The chemical problem at this site is to cover a largely hydrophobic patch of helices while accommodating the polar and charged side chains around it. The target is an importin N-terminal domain-containing protein from Digenea, possibly just one domain of it, and the binder is a nanobody. Nothing here is measured: the structures are computed, and each mutation's effect is deduced from how a predictive model rates the interface.

Target sequence: MDATAESVASAFAVVLGQEQGDRRLAEQRLTALEVLDSYPIVLANLTTDEQVAVGIRQLAAITLKQYVYNHWSETECPNFKPPQPSDEKPTTEL

Starting nanobody: EVQLVESGGGLVQAGGSLRLSCVASGIDIEDNLMAWYRQPPGNERDWVATILLELLYYADSVKGRFTVSRDNAKNTLYLQMNSLEPEDTATYYCWDYFNDIWGQGTLVTVSS

In silico complex, binder last:
């Protein structure tokens, strides 16, 4: 797992309550990571990595759905449905 | 517009129970990370509990006493609080992680 993926997973663990930590700091880290071009790919990799705890995988999946939704124009793709987290190999690589 | 409105707070004696509600509008809570926080008088907001789909997480101080649930048909998040202690006195807030939206809060006072 690369350093960006570790940073996202660690912050997600704090947000979920799986790990003790400063939740405000975790949210600030996620805000900074969300601007990276690699962010949606990192989320897809976390979603499909069975070595990653289920809560982190589910949060990664839902976060990716929200990311895709927010980065598509509602006027261009009003009916877009993000890939589901249960897919073995989601096609979310951009 | 996304809004969260907490209710159900009040005065309760130690050992008592109370159920808080958080009604959401403008979002569906079913596929969202929702959480309860509390702010004791004169202190910072502290995390209480998190719900994400079927996953539930609790602060150690409330495990076994508090239960989070939701009613997707009513778009409402609940916090069932049992065996209340004076240290549970706080304003309770629900939080929508993805939109970073807080409710106005509902005050719970636990008297000894």
């Amino acid at each position: 797992m690369d350093a960006t993926a570790e940073s996202v997973a660690s912050a997600f663990a704090v947000v979920l309550g799986q790990e003790q930590g400063d939740r405000r700091l975790a949210e600030q880290r996620l805000t900074a990571l969300e601007v990276l071009d690699s962010y949606p790919i990192v989320l897809a990799n976390l979603t499909t990595d069975e070595q990653v705890a289920v809560g982190i995988r589910q949060l990664a999946a839902i976060t990716l759905k929200q990311y895709v939704y927010n980065h598509w124009s509602e006027t261009e793709c009003p009916n877009f449905k993000p890939p589901q987290p249960s897919d073995e190999k989601p096609t979310t690589e951009l | 517009e996304v809004q969260l409105v907490e209710s159900g707070g009040g005065l309760v004696q130690a050992g008592g129970s109370l159920r808080l509600s958080c009604v959401a509008s403008g979002i569906d809570i079913e596929d969202n990370l929702m959480a309860w926080y509390r702010q004791p008088p004169g202190n910072e907001r502290d995390w209480v509990a998190t719900i994400l789909l079927e996953l539930l997480y609790y602060a150690d101080s409330v495990k076994g006493r508090f239960t989070v649930s939701r009613d997707n048909a009513k778009n409402t998040l609940y916090l069932q609080m049992n065996s209340l202690e004076p240290e549970d006195t706080a304003t309770y807030y629900c939080w929508d992680y993805f939109n970073d939206i807080w409710g106005q809060g509902t005050l719970v006072t636990v008297s000894s």

Numbering runs sequentially along each chain and follows no antibody scheme. The target's patch includes V15, L16, L59 and I62, with R23, E27 and Q58 nearby. The nanobody meets it with all three CDRs and part of its framework. Every mutation is in the nanobody, and each round is compared with the baseline, the best design up to that point.

Round 1 mutates L to N at position 55, Y to W at position 97 and F to Q at position 98. In CDR2, L55 lies against the target's V54 and Q58. In CDR3, Y97 touches its V15, L30 and L59, and F98 its I62 and T63. The combination is predicted to be strongly deleterious. No reliable pose emerges, so there are no new contacts to read. Making two nonpolar contacts polar while enlarging a ring may be too much at once.

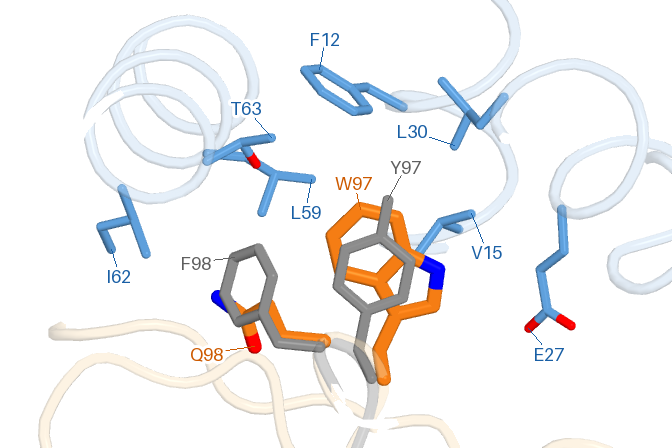
Y to W at position 97 and F to Q at position 98 near target V15, L59 and I62, with old side chains gray, new ones orange and target residues blue. Throughout, dashed lines are the polar contacts of just the one model drawn; the text goes by what most predictions agree on, which may be fewer bonds.

Round 2 changes L to G at position 55 and Y to R at position 97, replacing the side chains that meet the target's V54 and Q58 and its V15, L30 and L59. The pair is predicted to be about neutral, and the baseline stays. G55 has no lasting contact, while R97 touches V15 and forms a salt bridge with the target's E27. The pose shifts, taking the binder's T50 off L16 and its D100 away from the like charge of E27. Better electrostatics may be offsetting lost packing.

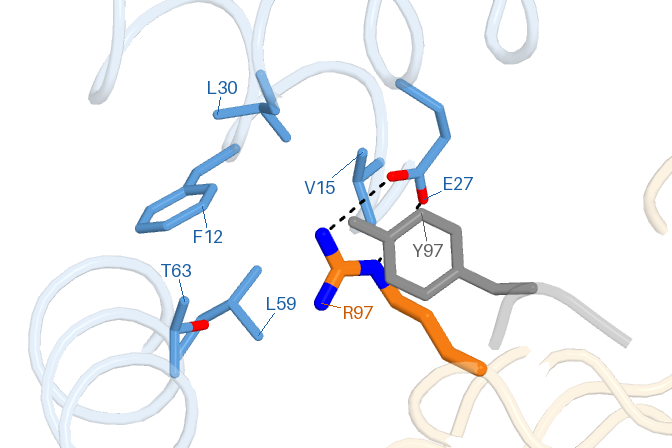
Y to R at position 97, with target V15, E27, L30 and L59.

Round 3 makes one mutation in CDR1, L to M at position 33, where the leucine rests on the target's L16 and L59. Predicted affinity is far lower, and the model cannot place the nanobody with confidence. Methionine is also hydrophobic, so shape is the likelier issue: a longer, flexible chain may fit poorly where a compact, branched one sits.

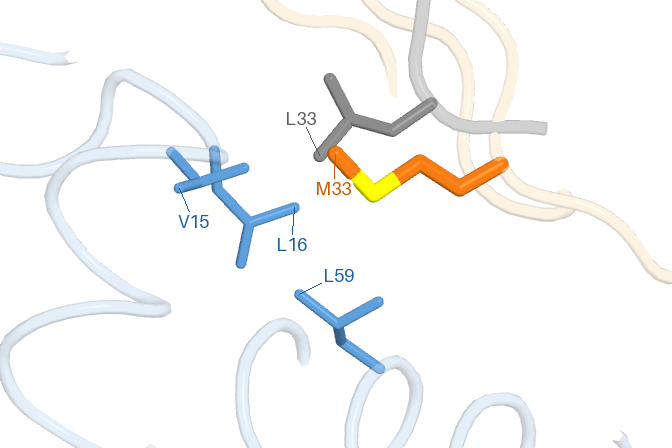
L to M at position 33, beside target V15, L16 and L59.

Round 4 tries L to F at position 52, a CDR2 residue surrounded by the target's L16, Q58, L59 and I62. This is predicted to stabilize the complex, and the variant becomes the baseline. F52 keeps the same partners, and the binder's F98 gains L59 while losing T63. The broader ring probably fills the center of the hydrophobic patch more completely.

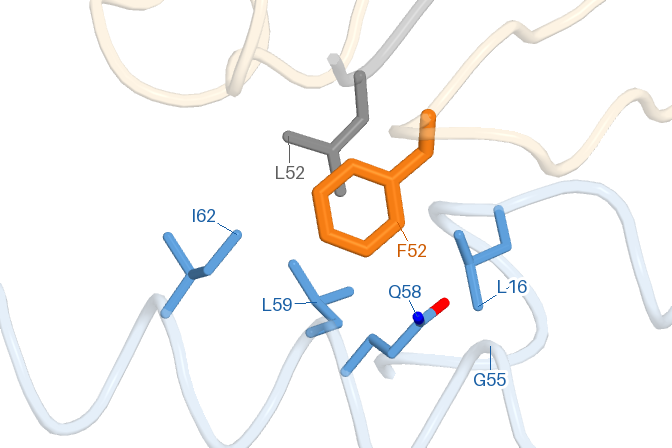
L to F at position 52, among target L16, Q58, L59 and I62.

Round 5 combines L to F at position 55, Y to I at position 57 and Y to F at position 97. In the baseline, L55 touches the target's V54, Y57 lies along L16, G17 and Q18, and Y97 meets V15 and L59. The variant is predicted to bind much worse and has no dependable pose. Added bulk at 55, the missing ring at 57 or the missing hydroxyl at 97 could each contribute.

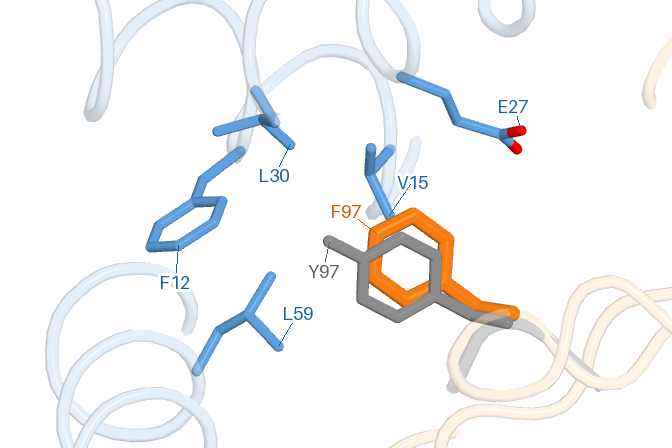
Y to F at position 97, overlaid on the baseline pose near target V15, E27 and L59.

Round 6 mutates T to I at position 50. This CDR2 threonine sits against the target's L16 and hydrogen bonds to its backbone. The mutation is predicted to destabilize the complex severely, leaving its geometry uncertain. Isoleucine keeps the branching but is larger and has no hydroxyl, which suggests that a small polar group matters here.

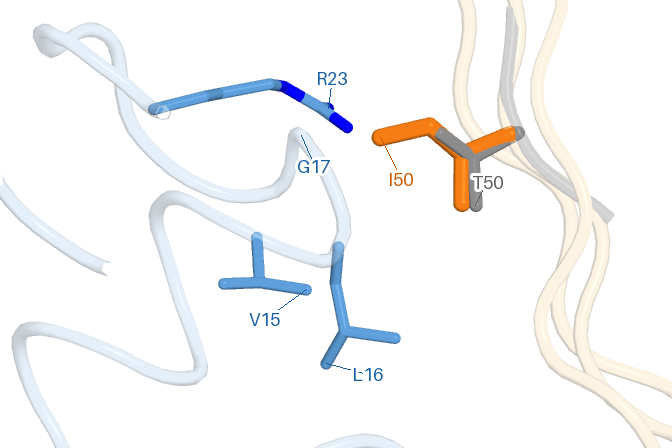
T to I at position 50, overlaid on the baseline pose by target V15, L16 and G17.

Round 7 pairs F to W at position 52 with L to F at position 55. F52 contacts the target's L16, Q58, L59 and I62, and L55 contacts V54. Together they are predicted to be highly deleterious, and the model settles on no clear arrangement. Two larger side chains may crowd the helix bearing V54 and Q58, though neither is tested alone.

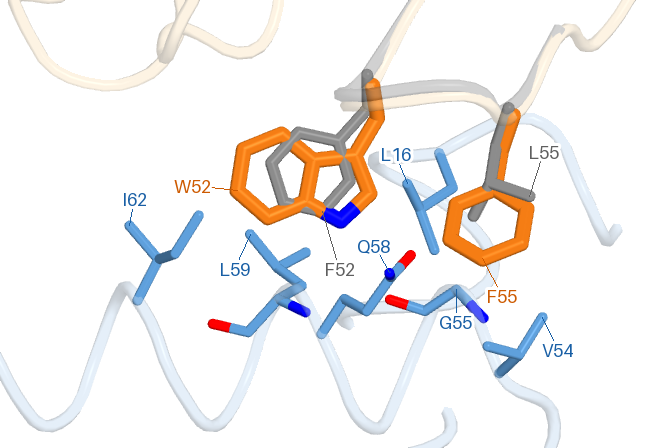
F to W at position 52 and L to F at position 55, overlaid on the baseline pose with target V54, Q58 and L59.

Round 8 introduces T to Y at position 50, replacing the threonine bonded to the backbone of the target's L16. Predicted affinity falls sharply, with no trustworthy pose. Tyrosine has a hydroxyl, but at the far end of a ring, where it probably cannot stand in for threonine's.

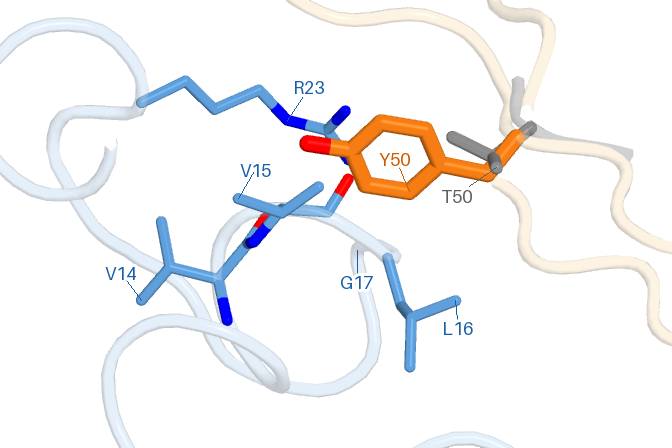
T to Y at position 50, overlaid on the baseline pose near target L16, G17 and R23.

Round 9 mutates Y to V at position 57, W to N at position 95 and Y to M at position 97. Y57 covers the target's L16, G17 and Q18, W95 leans on E27, and Y97 touches V15 and L59. The set is predicted to destabilize the complex greatly, and its placement is unresolved. Removing three aromatic rings plausibly gives up too much surface, but their separate costs are unknown.

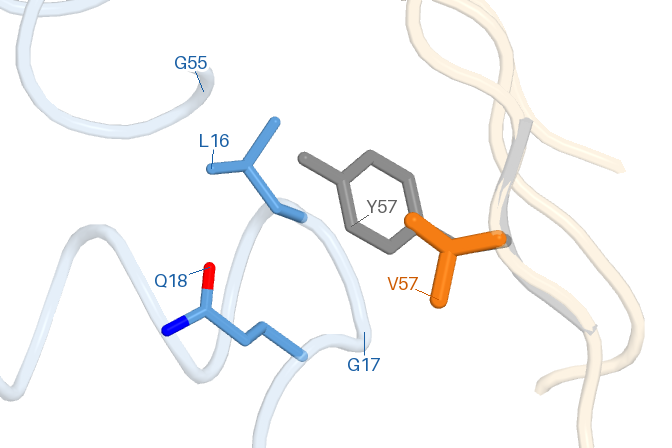
Y to V at position 57, overlaid on the baseline pose beside target L16, G17 and Q18.

Round 10 takes F to V at position 52 and Y to N at position 97. Both rings touch the target's L59, with F52 also reaching L16, Q58 and I62, and Y97 reaching V15. This design is predicted to bind far worse and yields no convincing pose. The shorter replacements would probably leave much of the patch uncovered.

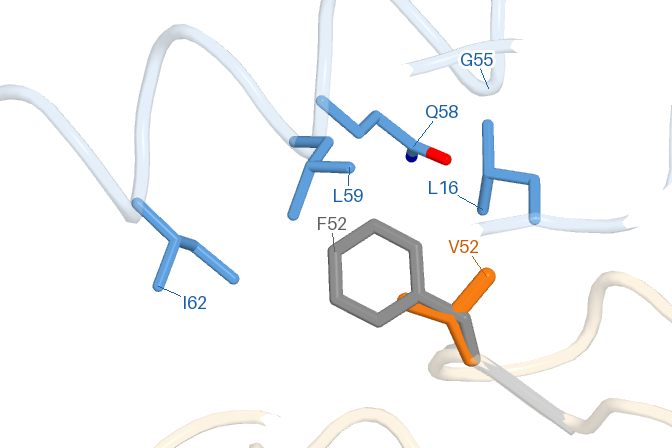
F to V at position 52, overlaid on the baseline pose among target L16, L59 and I62.

Round 11 tests T to E at position 50, again at the hydrogen bond to the target's L16 backbone. The effect is predicted to be strongly deleterious, and no pose is well supported. Glutamate is longer and, when charged, cannot donate a hydrogen bond. Like isoleucine and tyrosine, it may simply not fit this close to the target's main chain.

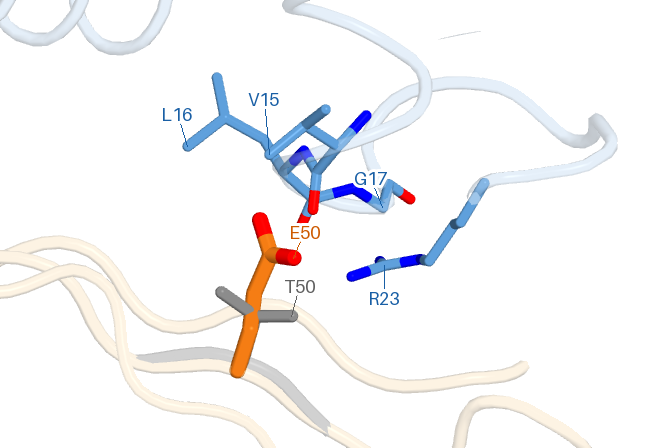
T to E at position 50, overlaid on the baseline pose near target L16, G17 and R23.

Round 12 joins T to W at position 50 with F to I at position 52. Both original residues touch the target's L16, and F52 also meets Q58, L59 and I62. Predicted affinity is much lower, with the binding mode undetermined. This agrees with the other enlargements at 50, although losing the ring at 52 may also count.

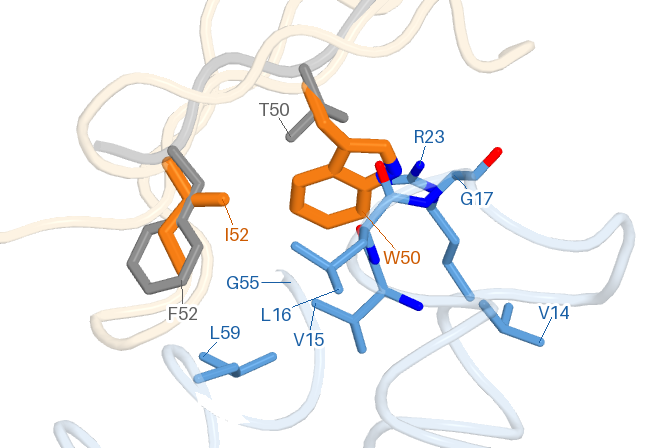
T to W at position 50 and F to I at position 52, overlaid on the baseline pose with target L16, R23 and L59.

Round 13 changes F to M at position 98, where the ring contacts the target's L59, I62 and Q66. The variant is predicted to bind worse, and the baseline stands. M98 keeps I62 and Q66 but loses L59, so the ring's breadth seems useful for reaching into the hydrophobic patch.

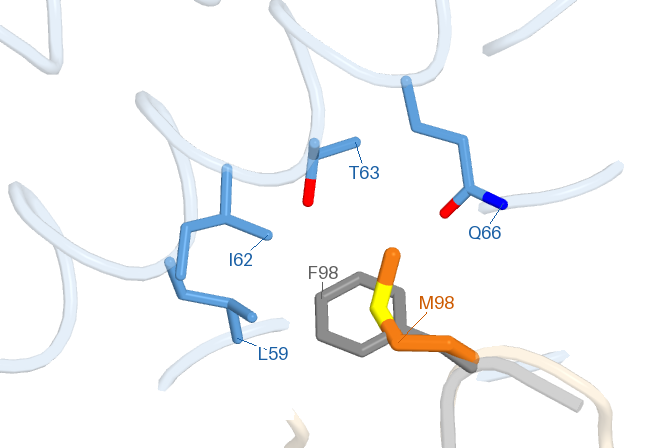
F to M at position 98, with target L59, I62 and Q66.

Round 14 makes two CDR1 mutations, D to E at position 31 and N to S at position 32. D31 only grazes the target's I62, and N32 has no consistent partner. The pair is predicted to be beneficial, and both mutations enter the baseline. E31 forms a salt bridge with the target's K65, S32 makes no regular contact, and the binder's W95 leaves E27. Glutamate's extra reach is a plausible cause, but an effect of serine on the loop cannot be excluded.

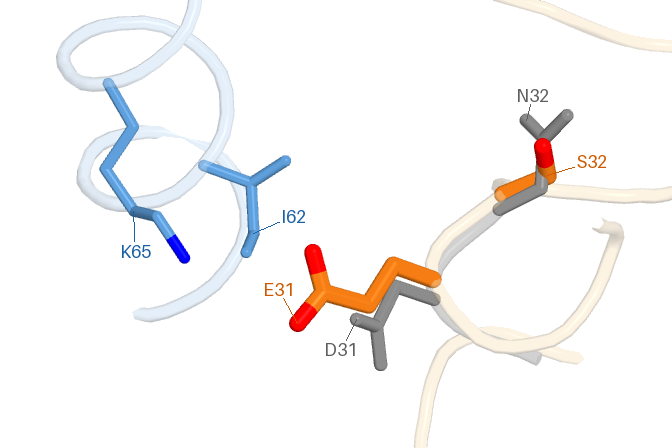
D to E at position 31 and N to S at position 32, with target I62 and K65.

Round 15 mutates L to Q at position 33, Y to P at position 97 and F to H at position 98. All three original residues touch the target's L59; L33 also meets V15 and L16, Y97 meets V15, and F98 meets I62 and Q66. The trio is predicted to destabilize the complex badly, and the model finds no credible pose. Polar groups on the patch could be responsible, as could a proline constraining CDR3.

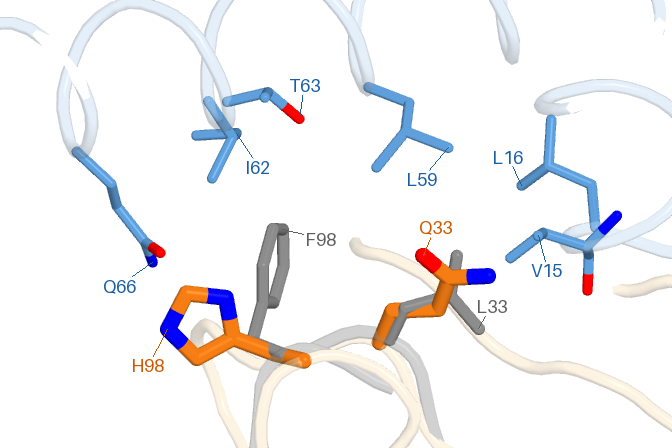
L to Q at position 33 and F to H at position 98, overlaid on the baseline pose with target L16, L59 and I62.

Round 16 tries M to I at position 34, a CDR1 residue with no sustained target contact. The mutation is predicted to be essentially neutral and is not carried forward. I34 also stays clear of the target, while the binder's W95 regains E27. This position probably faces into the nanobody's core, where either hydrophobic side chain can serve.

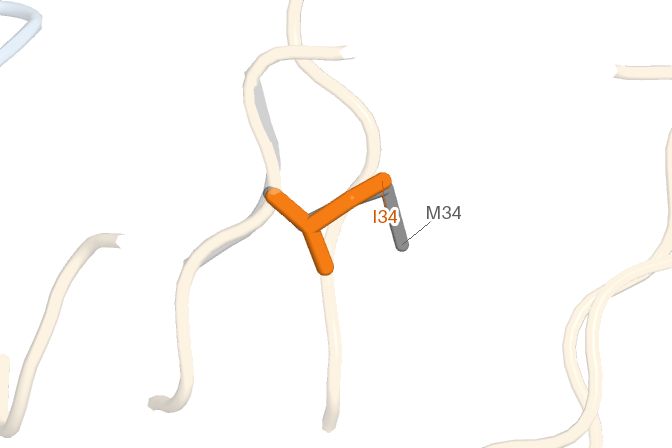
M to I at position 34, with no target residue close enough to draw.

Round 17 combines E to Q at position 31, L to H at position 55 and Y to R at position 97. E31 pairs with the target's K65, L55 touches V54, and Y97 touches V15 and L59. Predicted affinity is higher, and all three mutations join the baseline. Q31 gives up the salt bridge and rests on I62. H55 lies against V54 and G55 and hydrogen bonds to Q58, while R97 keeps V15 and forms a salt bridge with E27.

Elsewhere, the binder's E44 pairs with the target's R24, W47 gains packing on R23, and L53 gains I62. The binder's Y37 and W95 lose their packing on R23, and L33 loses V15. R97 also appears in round 2, so the difference may lie in H55 keeping contacts that glycine cannot, or in the other changes since then. No single mutation can take the credit.

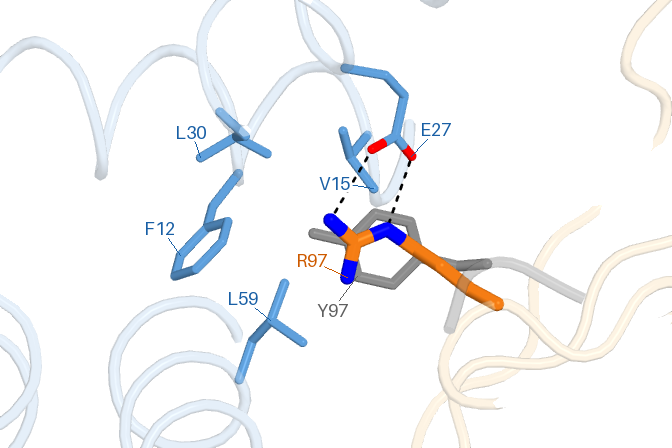
Y to R at position 97, near target V15, E27 and L59.

Round 18 mutates F to V at position 52 and L to W at position 53. Both original residues touch the target's Q58 and I62, and F52 also covers L16 and L59. The variant is predicted to bind much worse, with no pose that can be trusted. Bulk at 53 seems unable to replace the ring at 52, and it may crowd the helix too.

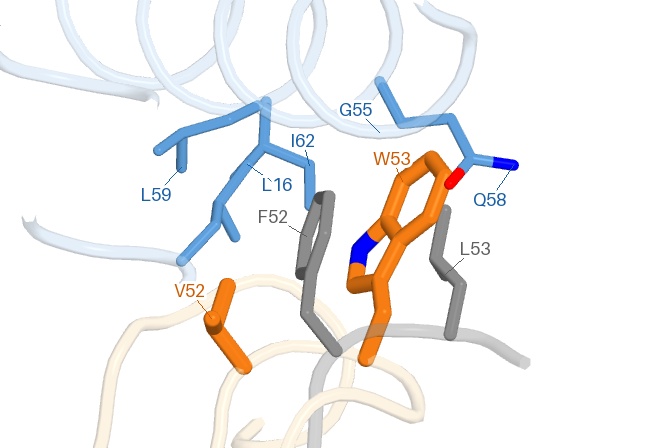
F to V at position 52 and L to W at position 53, overlaid on the baseline pose with target L16, Q58, L59 and I62.

The best design overall comes from round 17 and carries Q31, S32, F52, H55 and R97. It is predicted to bind far better than the starting nanobody, and its interface is modelled with confidence.

Final nanobody: EVQLVESGGGLVQAGGSLRLSCVASGIDIEQSLMAWYRQPPGNERDWVATIFLEHLYYADSVKGRFTVSRDNAKNTLYLQMNSLEPEDTATYYCWDRFNDIWGQGTLVTVSS

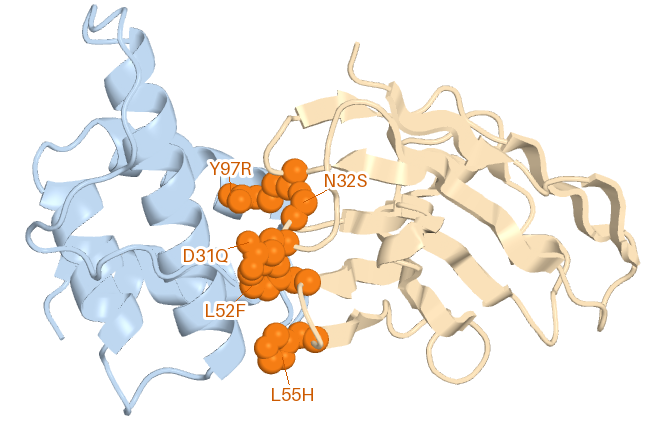
The whole final complex, with the target pale blue, the binder pale orange and side chains that differ from the start as orange spheres.

The predictions favor a closely fitted hydrophobic center over the target's L16, L59 and I62. Single mutations support phenylalanine over leucine at binder position 52, leucine over methionine at 33, and phenylalanine over methionine at 98. They also favor a small threonine at 50, against L16. The binder's L53 and Y57 extend this surface, though neither is varied alone.

Around that center, the predictions favor polar side chains matched to the target: arginine at 97 for E27 and histidine at 55 for Q58, both supported only in combination. Position 31 accepts glutamate reaching K65 or glutamine resting on I62, so that salt bridge appears dispensable. The framework completes the modelled interface, with Y37 hydrogen bonding to the target's R23, W47 against G17 and R23, E44 paired with R24, and D60 hydrogen bonding to Q20.

The clearest things to avoid are larger residues at 50 and methionine at 33 or 98. With less certainty, because the mutations come in groups, the predictions also disfavor shrinking or enlarging F52, removing the ring at 57, and putting polar side chains at 33 or 98.